# Side-chain swaps in a minibinder against a discoidin domain-containing protein

The target was a discoidin domain-containing protein from Streptomycetaceae.

Target sequence: MTLLILLAAAYFARSQLSDALTFTQDQTGKPEALRPAEARASSEAGGHRAGAAFDGFTNRYWSPADTGPATGQYLEATFEEPVRLRKLLVISGRSANQDEFLTQARPAELTVTLFTADGERSTKAVNLKDQPGQQTFDVRGSDVVRVRLTVDAAYGESAERRVAVAEVEFFGRR

Starting binder: QRYSAEELYRLFREQNPDPNADEDDFYDWFQQFLQERGLPDDEENQRQYYDFTSYVRLQRALQ

This is the structural model for those sequences.
Amino acid sequence: MTLLILLAAAYFARSQLSDALTFTQDQTGKPEALRPAEARASSEAGGHRAGAAFDGFTNRYWSPADTGPATGQYLEATFEEPVRLRKLLVISGRSANQDEFLTQARPAELTVTLFTADGERSTKAVNLKDQPGQQTFDVRGSDVVRVRLTVDAAYGESAERRVAVAEVEFFGRR
Amino acid sequence: QRYSAEELYRLFREQNPDPNADEDDFYDWFQQFLQERGLPDDEENQRQYYDFTSYVRLQRALQ
Repeated sequence: MTLLILLAAAYFARSQLSDALTFTQDQTGKPEALRPAEARASSEAGGHRAGAAFDGFTNRYWSPADTGPATGQYLEATFEEPVRLRKLLVISGRSANQDEFLTQARPAELTVTLFTADGERSTKAVNLKDQPGQQTFDVRGSDVVRVRLTVDAAYGESAERRVAVAEVEFFGRR
Repeated sequence: QRYSAEELYRLFREQNPDPNADEDDFYDWFQQFLQERGLPDDEENQRQYYDFTSYVRLQRALQ
């Protein structure tokens, strides 16, 4: 009696362990957040520095120093160690909040430049919808040490507005 | 006392089953989470918030 109970318990414990190991293996194959070590930009408006786009607070934003046309303005992130980039997430505009979203310009087209540890670079065009909240893009690169997002076009440009980026996040593997 | 982003997400979802919870909901929950445990809103816990919200955004992007 007692031996059979112990064998049944061991059998169920083994089954539970096998399920846990399988789930763990699936989790290690999924992308993770890749936090940059440094951020810079082509220019920065007062109170809206490059770091505001990478700090996880989507009610803070980066804007370049000048109003008007956004073409050529850029954000750039540098990783402490090379990464395997798989996805890019952007929250365009000054905020994910709809009431605030239209009060600044929003990127429409970005050129994403991946800089690799061996000194190579590659580019990918990213086209954004004019909507609040997160948008994600497949942007893949191996041994990526630096990523530049260059604005090629923006929605809502005017002499009174600056292009704004509330958040940029990177996903992949280390 | 530190929590992983995945652990925080699990705790959040247990108390907030709405799949459309927004960033105000994440922030409000996390502030209450700190208060209930007597944890300060310091730089280390702000980093945990970042990791938590980034994990949420990732899970939504994978769906």

All structures and binding effects here were predicted by computer, and none were measured in a lab.

## The binder's second and third helices

The first mutant changed leucine 58 to phenylalanine in helix 3. The starting binder had no reliable docked position, so Leu58 had no known partners. Think of this swap as a predicted downgrade to binding. The mutant did not settle on the target either, leaving no contacts to explain the drop.

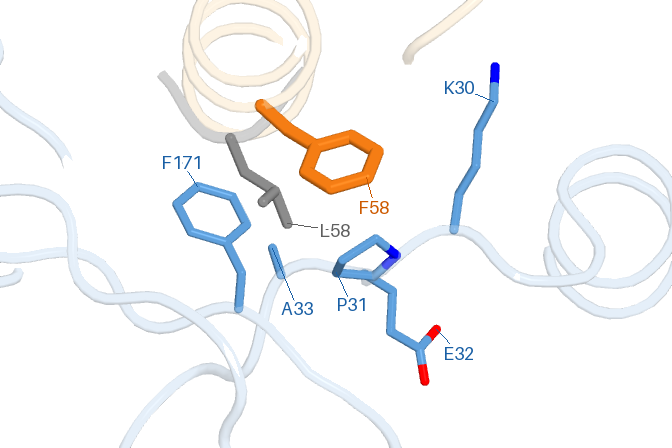
Leucine 58 to phenylalanine near target Pro31 and Phe171, with the old side chain gray, the new one orange and target residues blue. These views use one predicted model apiece and draw its polar contacts as dashes; the text goes by what most predictions agree on, which may be fewer bonds.

Next came glutamate 23 to serine in helix 2, again with no established contacts. In the computational screen, this swap was predicted to leave binding about the same. The placement stayed uncertain, so the result said little about the position.

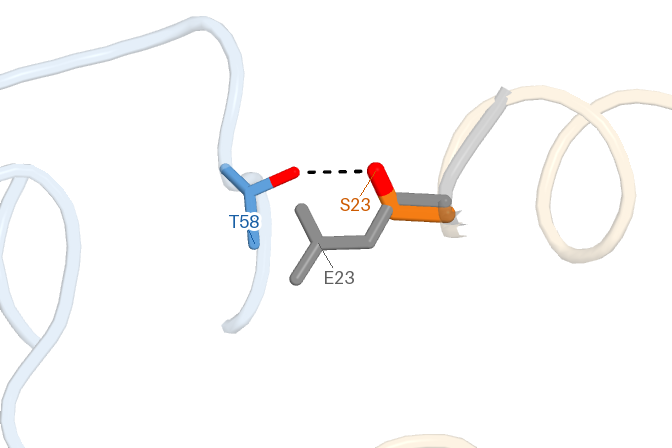
Glutamate 23 to serine near target Thr58.

Glutamate 23 to serine was then paired with leucine 62 to isoleucine, at the end of helix 3, where partners were equally unknown. Predicted affinity stayed roughly level with the starting design. There was still no dependable binding mode.

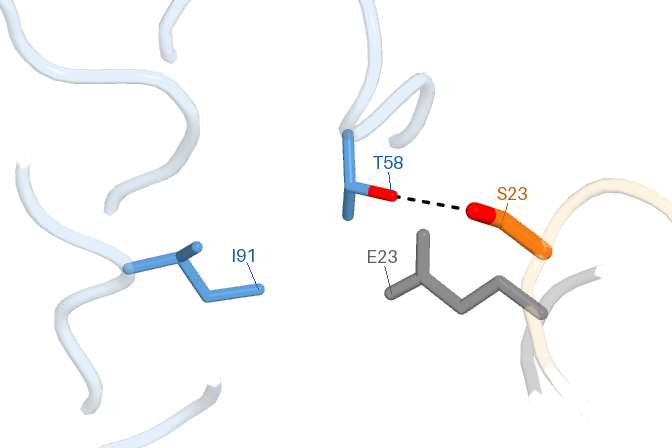
Glutamate 23 to serine in the double mutant, with target Thr58 and Ile91.

Another mutant changed tyrosine 27 to leucine in helix 2 of the same unanchored binder. Its modelled binding far outperformed the start, making it the best design so far. A well-defined complex appeared, with Leu27 resting against target Phe57. Leucine probably offered that ring a nonpolar partner of suitable size, where tyrosine may have been too bulky.

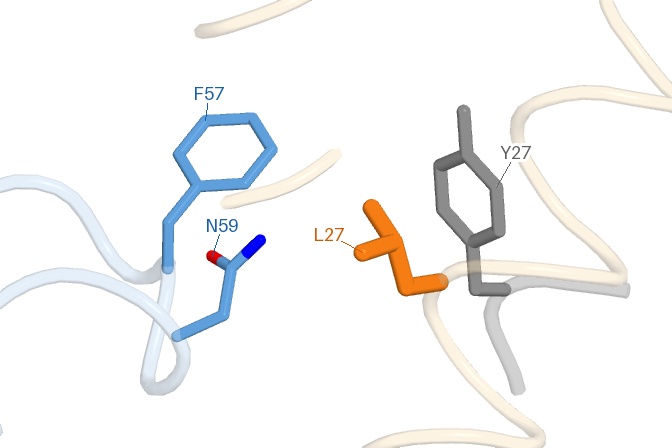
Tyrosine 27 to leucine beside target Phe57 and Asn59.

With Leu27 carried forward, glutamate 23 to methionine replaced a residue that hydrogen-bonded to target Thr58 and lay against Thr58 and Ala96. Think of it as a major downgrade to predicted binding. The complex lost its defined arrangement, plausibly because methionine is a poor hydrogen-bond partner. Serine had seemed harmless here, but only when there was no settled interface to lose.

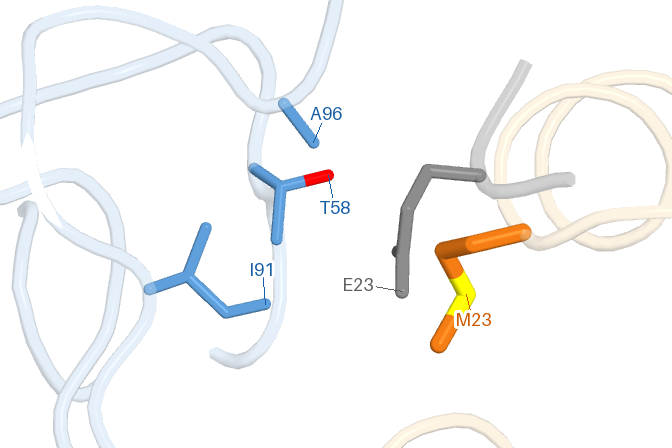
Glutamate 23 to methionine, overlaid on the earlier complex near target Thr58, Ile91 and Ala96.

## Helix 3 and the target's strands

One mutant combined serine 54 to alanine with leucine 58 to phenylalanine. Binder Ser54 had grazed target Ala33, Glu169 and Phe171, while Leu58 sat against target Pro31 and Phe171. The pair was predicted to weaken binding sharply, and no convincing placement remained. The ring might have crowded its neighbors, or the hydroxyl might have mattered. The two effects could not be separated.

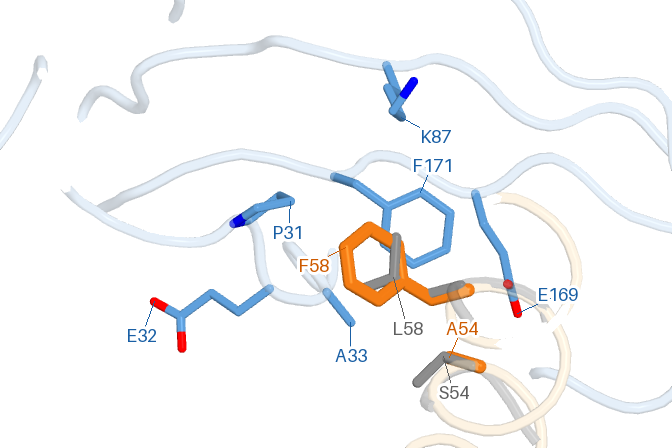
Serine 54 to alanine and leucine 58 to phenylalanine, overlaid near target Pro31, Ala33, Glu169 and Phe171.

Arginine 57 to asparagine came with leucine 62 to glutamate. Binder Arg57 had lain across target Leu89, Ile91, Gln134 and Glu169, formed a salt bridge with Glu169, and hydrogen-bonded to the Gly56 backbone. Its own backbone bonded to Gln134. Leu62 only brushed target Lys87. Predicted affinity fell far below the best design so far, and the docking became unreliable. Losing arginine's reach and charge seemed the likelier cause, though neither swap was tested alone.

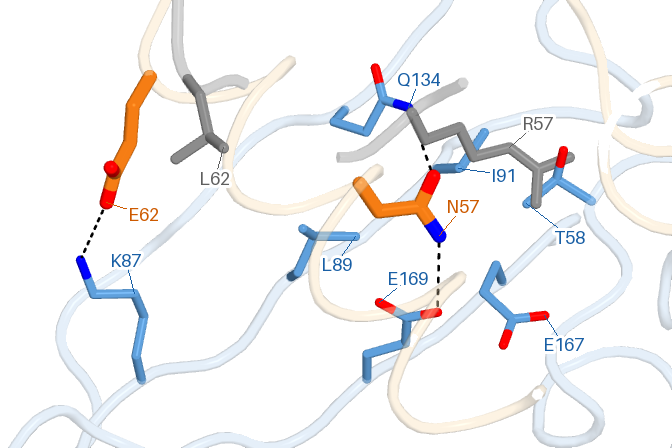
Arginine 57 to asparagine and leucine 62 to glutamate, with target Lys87, Leu89, Ile91, Gln134 and Glu169.

Serine 54 to arginine put a long, positive side chain where serine had lightly touched target Ala33, Glu169 and Phe171. Modelled binding badly underperformed the best design so far, with no clear docked position. Although target Glu169 offered an opposite charge, there was probably too little room for arginine.

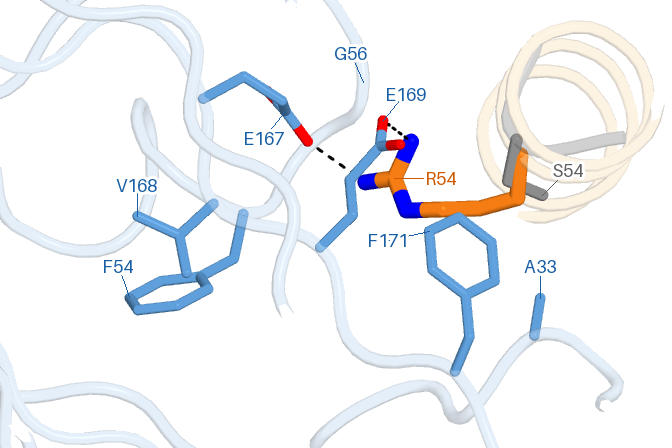
Serine 54 to arginine among target Ala33, Glu167, Glu169 and Phe171.

## The target's loops and the binder's outer surface

Arginine 47 to aspartate changed a helix 3 residue that had pressed against target Arg35, bringing two positive charges together. Think of this swap as a predicted upgrade, and it was kept in the best design so far. Asp47 formed a salt bridge with Arg35, and binder Leu62 came to rest on target Pro31. Turning repulsion into attraction was the likely reason.

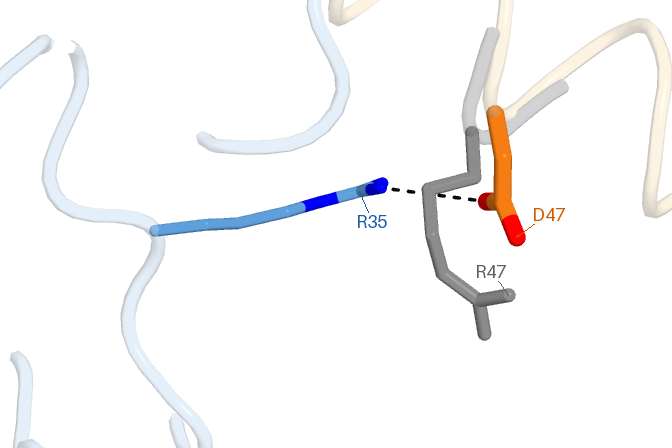
Arginine 47 to aspartate beside target Arg35.

On that Leu27 and Asp47 background, arginine 13 to leucine altered a helix 1 residue with no lasting target contact. The screen predicted essentially unchanged binding. Leucine made no steady contact either, presumably because it lay outside the interface, and it was not kept.

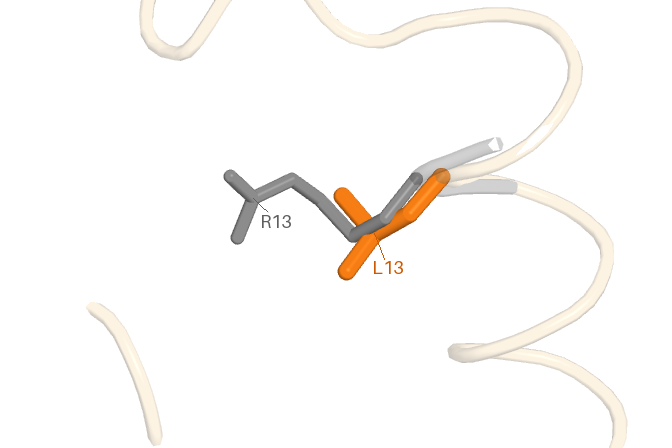
Arginine 13 to leucine, with no target residue near enough to show.

Leucine 27 to serine shortened the side chain resting on target Phe57. Predicted affinity fell relative to the best design so far. Ser27 had no consistent partner, although binder Tyr50 picked up target Gly56. Taken with the tyrosine result, this suggested a need for a medium-sized nonpolar residue.

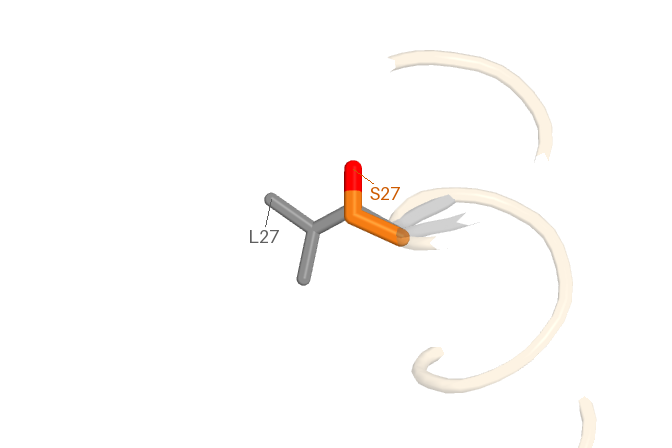
Leucine 27 to serine, with no target residue close enough to draw.

Tyrosine 49 to phenylalanine was combined with arginine 57 to threonine, both in helix 3. Tyr49 had covered target Gly56 and Phe57. Arg57 had its earlier contacts and by now formed salt bridges with both target Glu167 and Glu169. Computed binding fell far short of the best design so far, and the binder no longer docked reliably. Threonine could not replace those salt bridges, although the missing tyrosine hydroxyl might also have contributed.

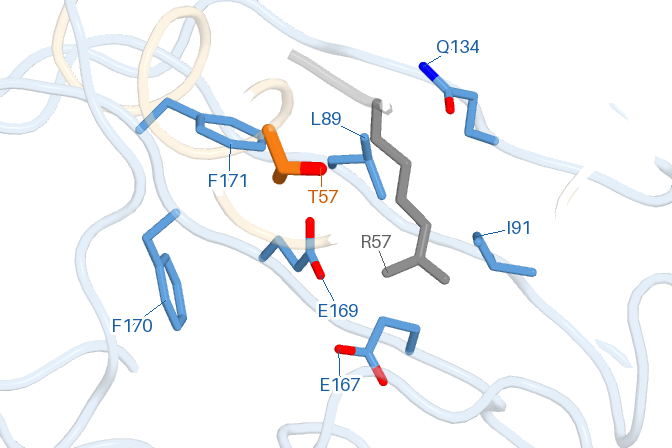
Arginine 57 to threonine, overlaid near target Leu89, Ile91, Gln134, Glu167 and Glu169.

Tyrosine 49 to phenylalanine was also tried with leucine 27 to glutamate. Both old residues had leaned on target Phe57, and Tyr49 on Gly56 too. Think of the pair as a large predicted downgrade. Glu27 only skimmed target Phe57 and Asn59, and Phe49 kept Phe57 alone. Binder Tyr50 gained Gly56, but Glu23 lost its hydrogen bond to target Thr58, and Arg57 its packing on Glu169. A carboxylate probably suited this aromatic patch poorly, though Phe49 could not be cleared of blame.

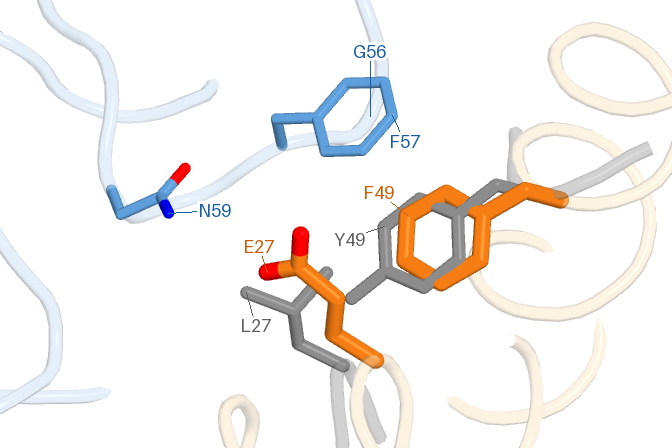
Tyrosine 49 to phenylalanine and leucine 27 to glutamate around target Gly56, Phe57 and Asn59.

Aspartate 24 to tyrosine accompanied tyrosine 50 to glutamine. In helix 2, Asp24 had hydrogen-bonded to target Asn97. In helix 3, Tyr50 had lain against target Arg35, Phe54 and Asp55. Together the swaps were predicted to weaken binding. Yet Tyr24 hydrogen-bonded to target Ser95 and Glu100, Gln50 bonded to Arg35 and the Phe54 backbone, and binder Asp51 gained a salt bridge with Arg35. Binder Tyr49 lost its packing on target Gly56, as did Arg57 on Glu169. The new polar contacts may not have repaid the lost packing, since exposed polar groups already bond well with water.

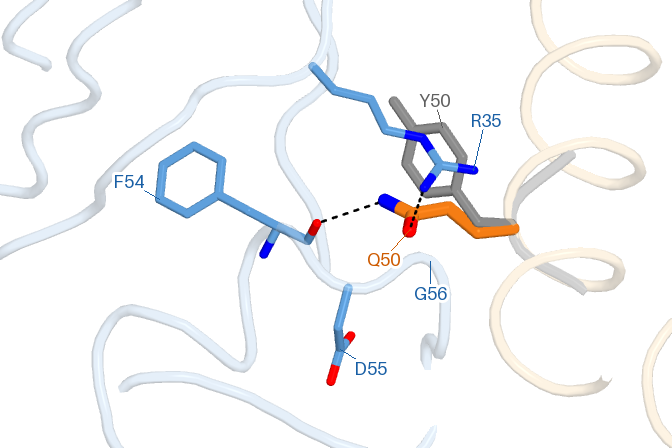
Tyrosine 50 to glutamine beside target Arg35, Phe54, Asp55 and Gly56.

## Along the binding face of helix 3

Serine 54 to arginine was tried again, now with Asp47 present. The serine still made only glancing contact with target Ala33, Glu169 and Phe171. Predicted affinity dropped steeply relative to the best design so far. Once more no firm placement emerged, consistent with a cramped site.

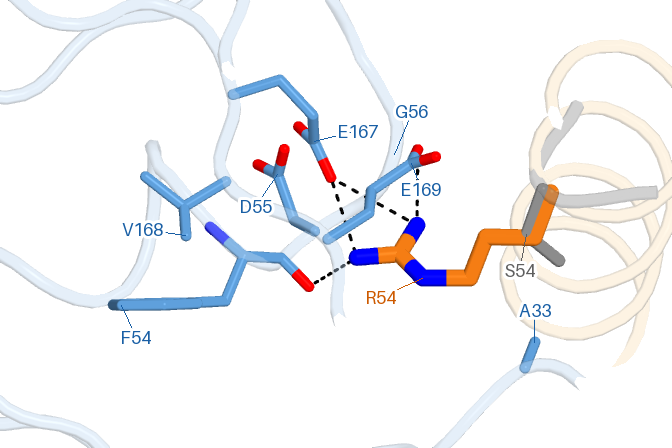
Serine 54 to arginine near target Ala33, Phe54, Gly56 and Glu169.

The next mutant joined tyrosine 50 to aspartate with alanine 61 to threonine. Tyr50 had packed against target Arg35, Phe54 and Asp55, and Ala61 against target Thr136. Its modelled binding greatly underperformed the best design so far, and the complex became ill-defined. Aspartate removed a broad ring and may have repelled target Asp55, while threonine may have crowded Thr136. Either could have been responsible.

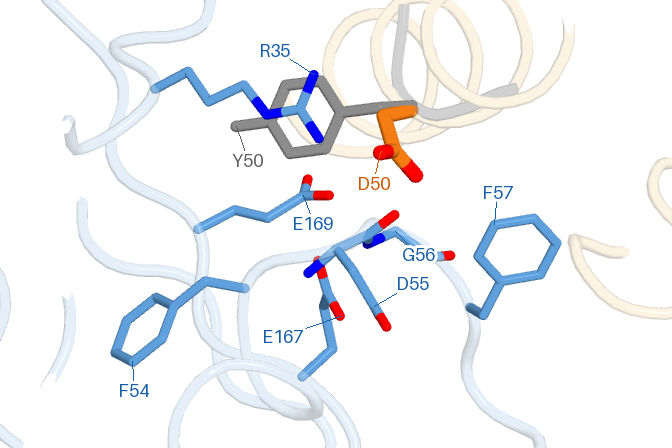
Tyrosine 50 to aspartate, overlaid near target Arg35, Phe54, Asp55 and Gly56.

Glutamine 46 to tyrosine changed another neighbor of target Phe57. Think of it as a downgrade in predicted binding. Tyr46 still touched Phe57, and binder Tyr50 gained Gly56. However, binder Tyr49 slipped off target Gly56, Arg57 off Ile91, and Leu62 off Pro31. The larger ring seemed to have shifted the whole helix.

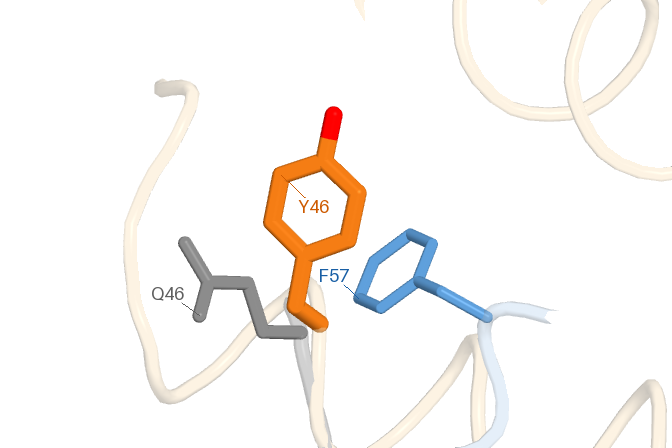
Glutamine 46 to tyrosine against target Phe57.

Phenylalanine 30 to tyrosine was paired with threonine 53 to valine. Phe30, in helix 2, had no regular target contact, while Thr53 just reached target Gly56 and Glu169. The screen predicted stronger binding, and both swaps were kept. Tyr30 still had no steady partner, but Val53 packed against Gly56. Binder Glu23 gained target Ile91, Leu27 gained Asn59, and Tyr50 gained Gly56. Arg57 lost its packing on Glu169 but kept the salt bridge. Replacing threonine's hydroxyl with a methyl may have seated the helix more snugly, though an indirect effect of Tyr30 remained possible.

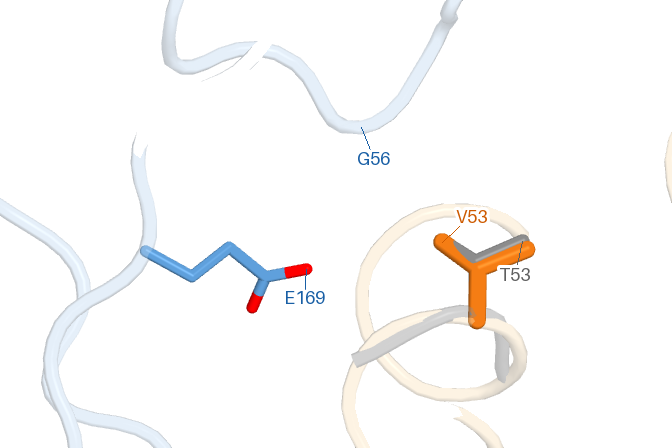
Threonine 53 to valine near target Gly56 and Glu169.

## The whole interface

That mutant was the best overall, with predicted binding far better than the start. It carried tyrosine 27 to leucine, phenylalanine 30 to tyrosine, arginine 47 to aspartate and threonine 53 to valine.

Final binder: QRYSAEELYRLFREQNPDPNADEDDFLDWYQQFLQERGLPDDEENQDQYYDFVSYVRLQRALQ

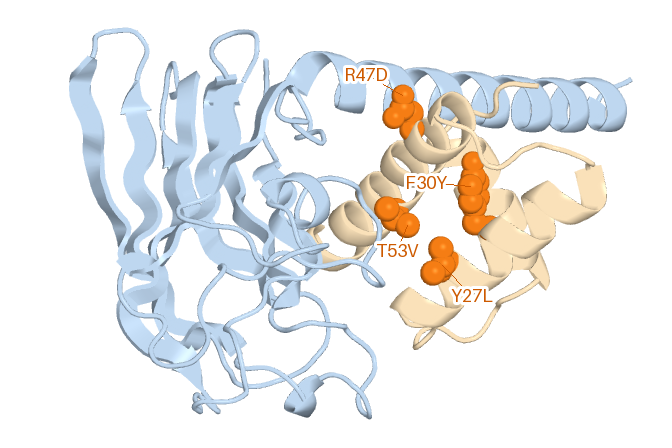
The final complex, with the target pale blue, the binder pale orange and the changed side chains as orange spheres.

The predictions favored close packing over target Gly56 and Phe57. A medium-sized nonpolar residue at binder position 27 mattered most clearly, with Gln46, Tyr49, Tyr50 and Val53 completing the cover. They also favored matched charges: an acid at binder position 47 facing target Arg35, and a long, positive Arg57 reaching target Glu167 and Glu169, though Arg57 was never changed alone.

Around that core, the preferred design kept hydrogen-bond partners at binder Glu23 and Asp24 for target Thr58 and Asn97. Binder Ser54 stayed small and ended up hydrogen-bonded to target Glu169. Compact nonpolar residues at binder positions 58, 61 and 62 met target Pro31, Phe171 and Thr136.

The predictions argued against polar or oversized residues at binder position 27, methionine at 23, a positive charge at 47, and extra bulk at 46, 54 and probably 58.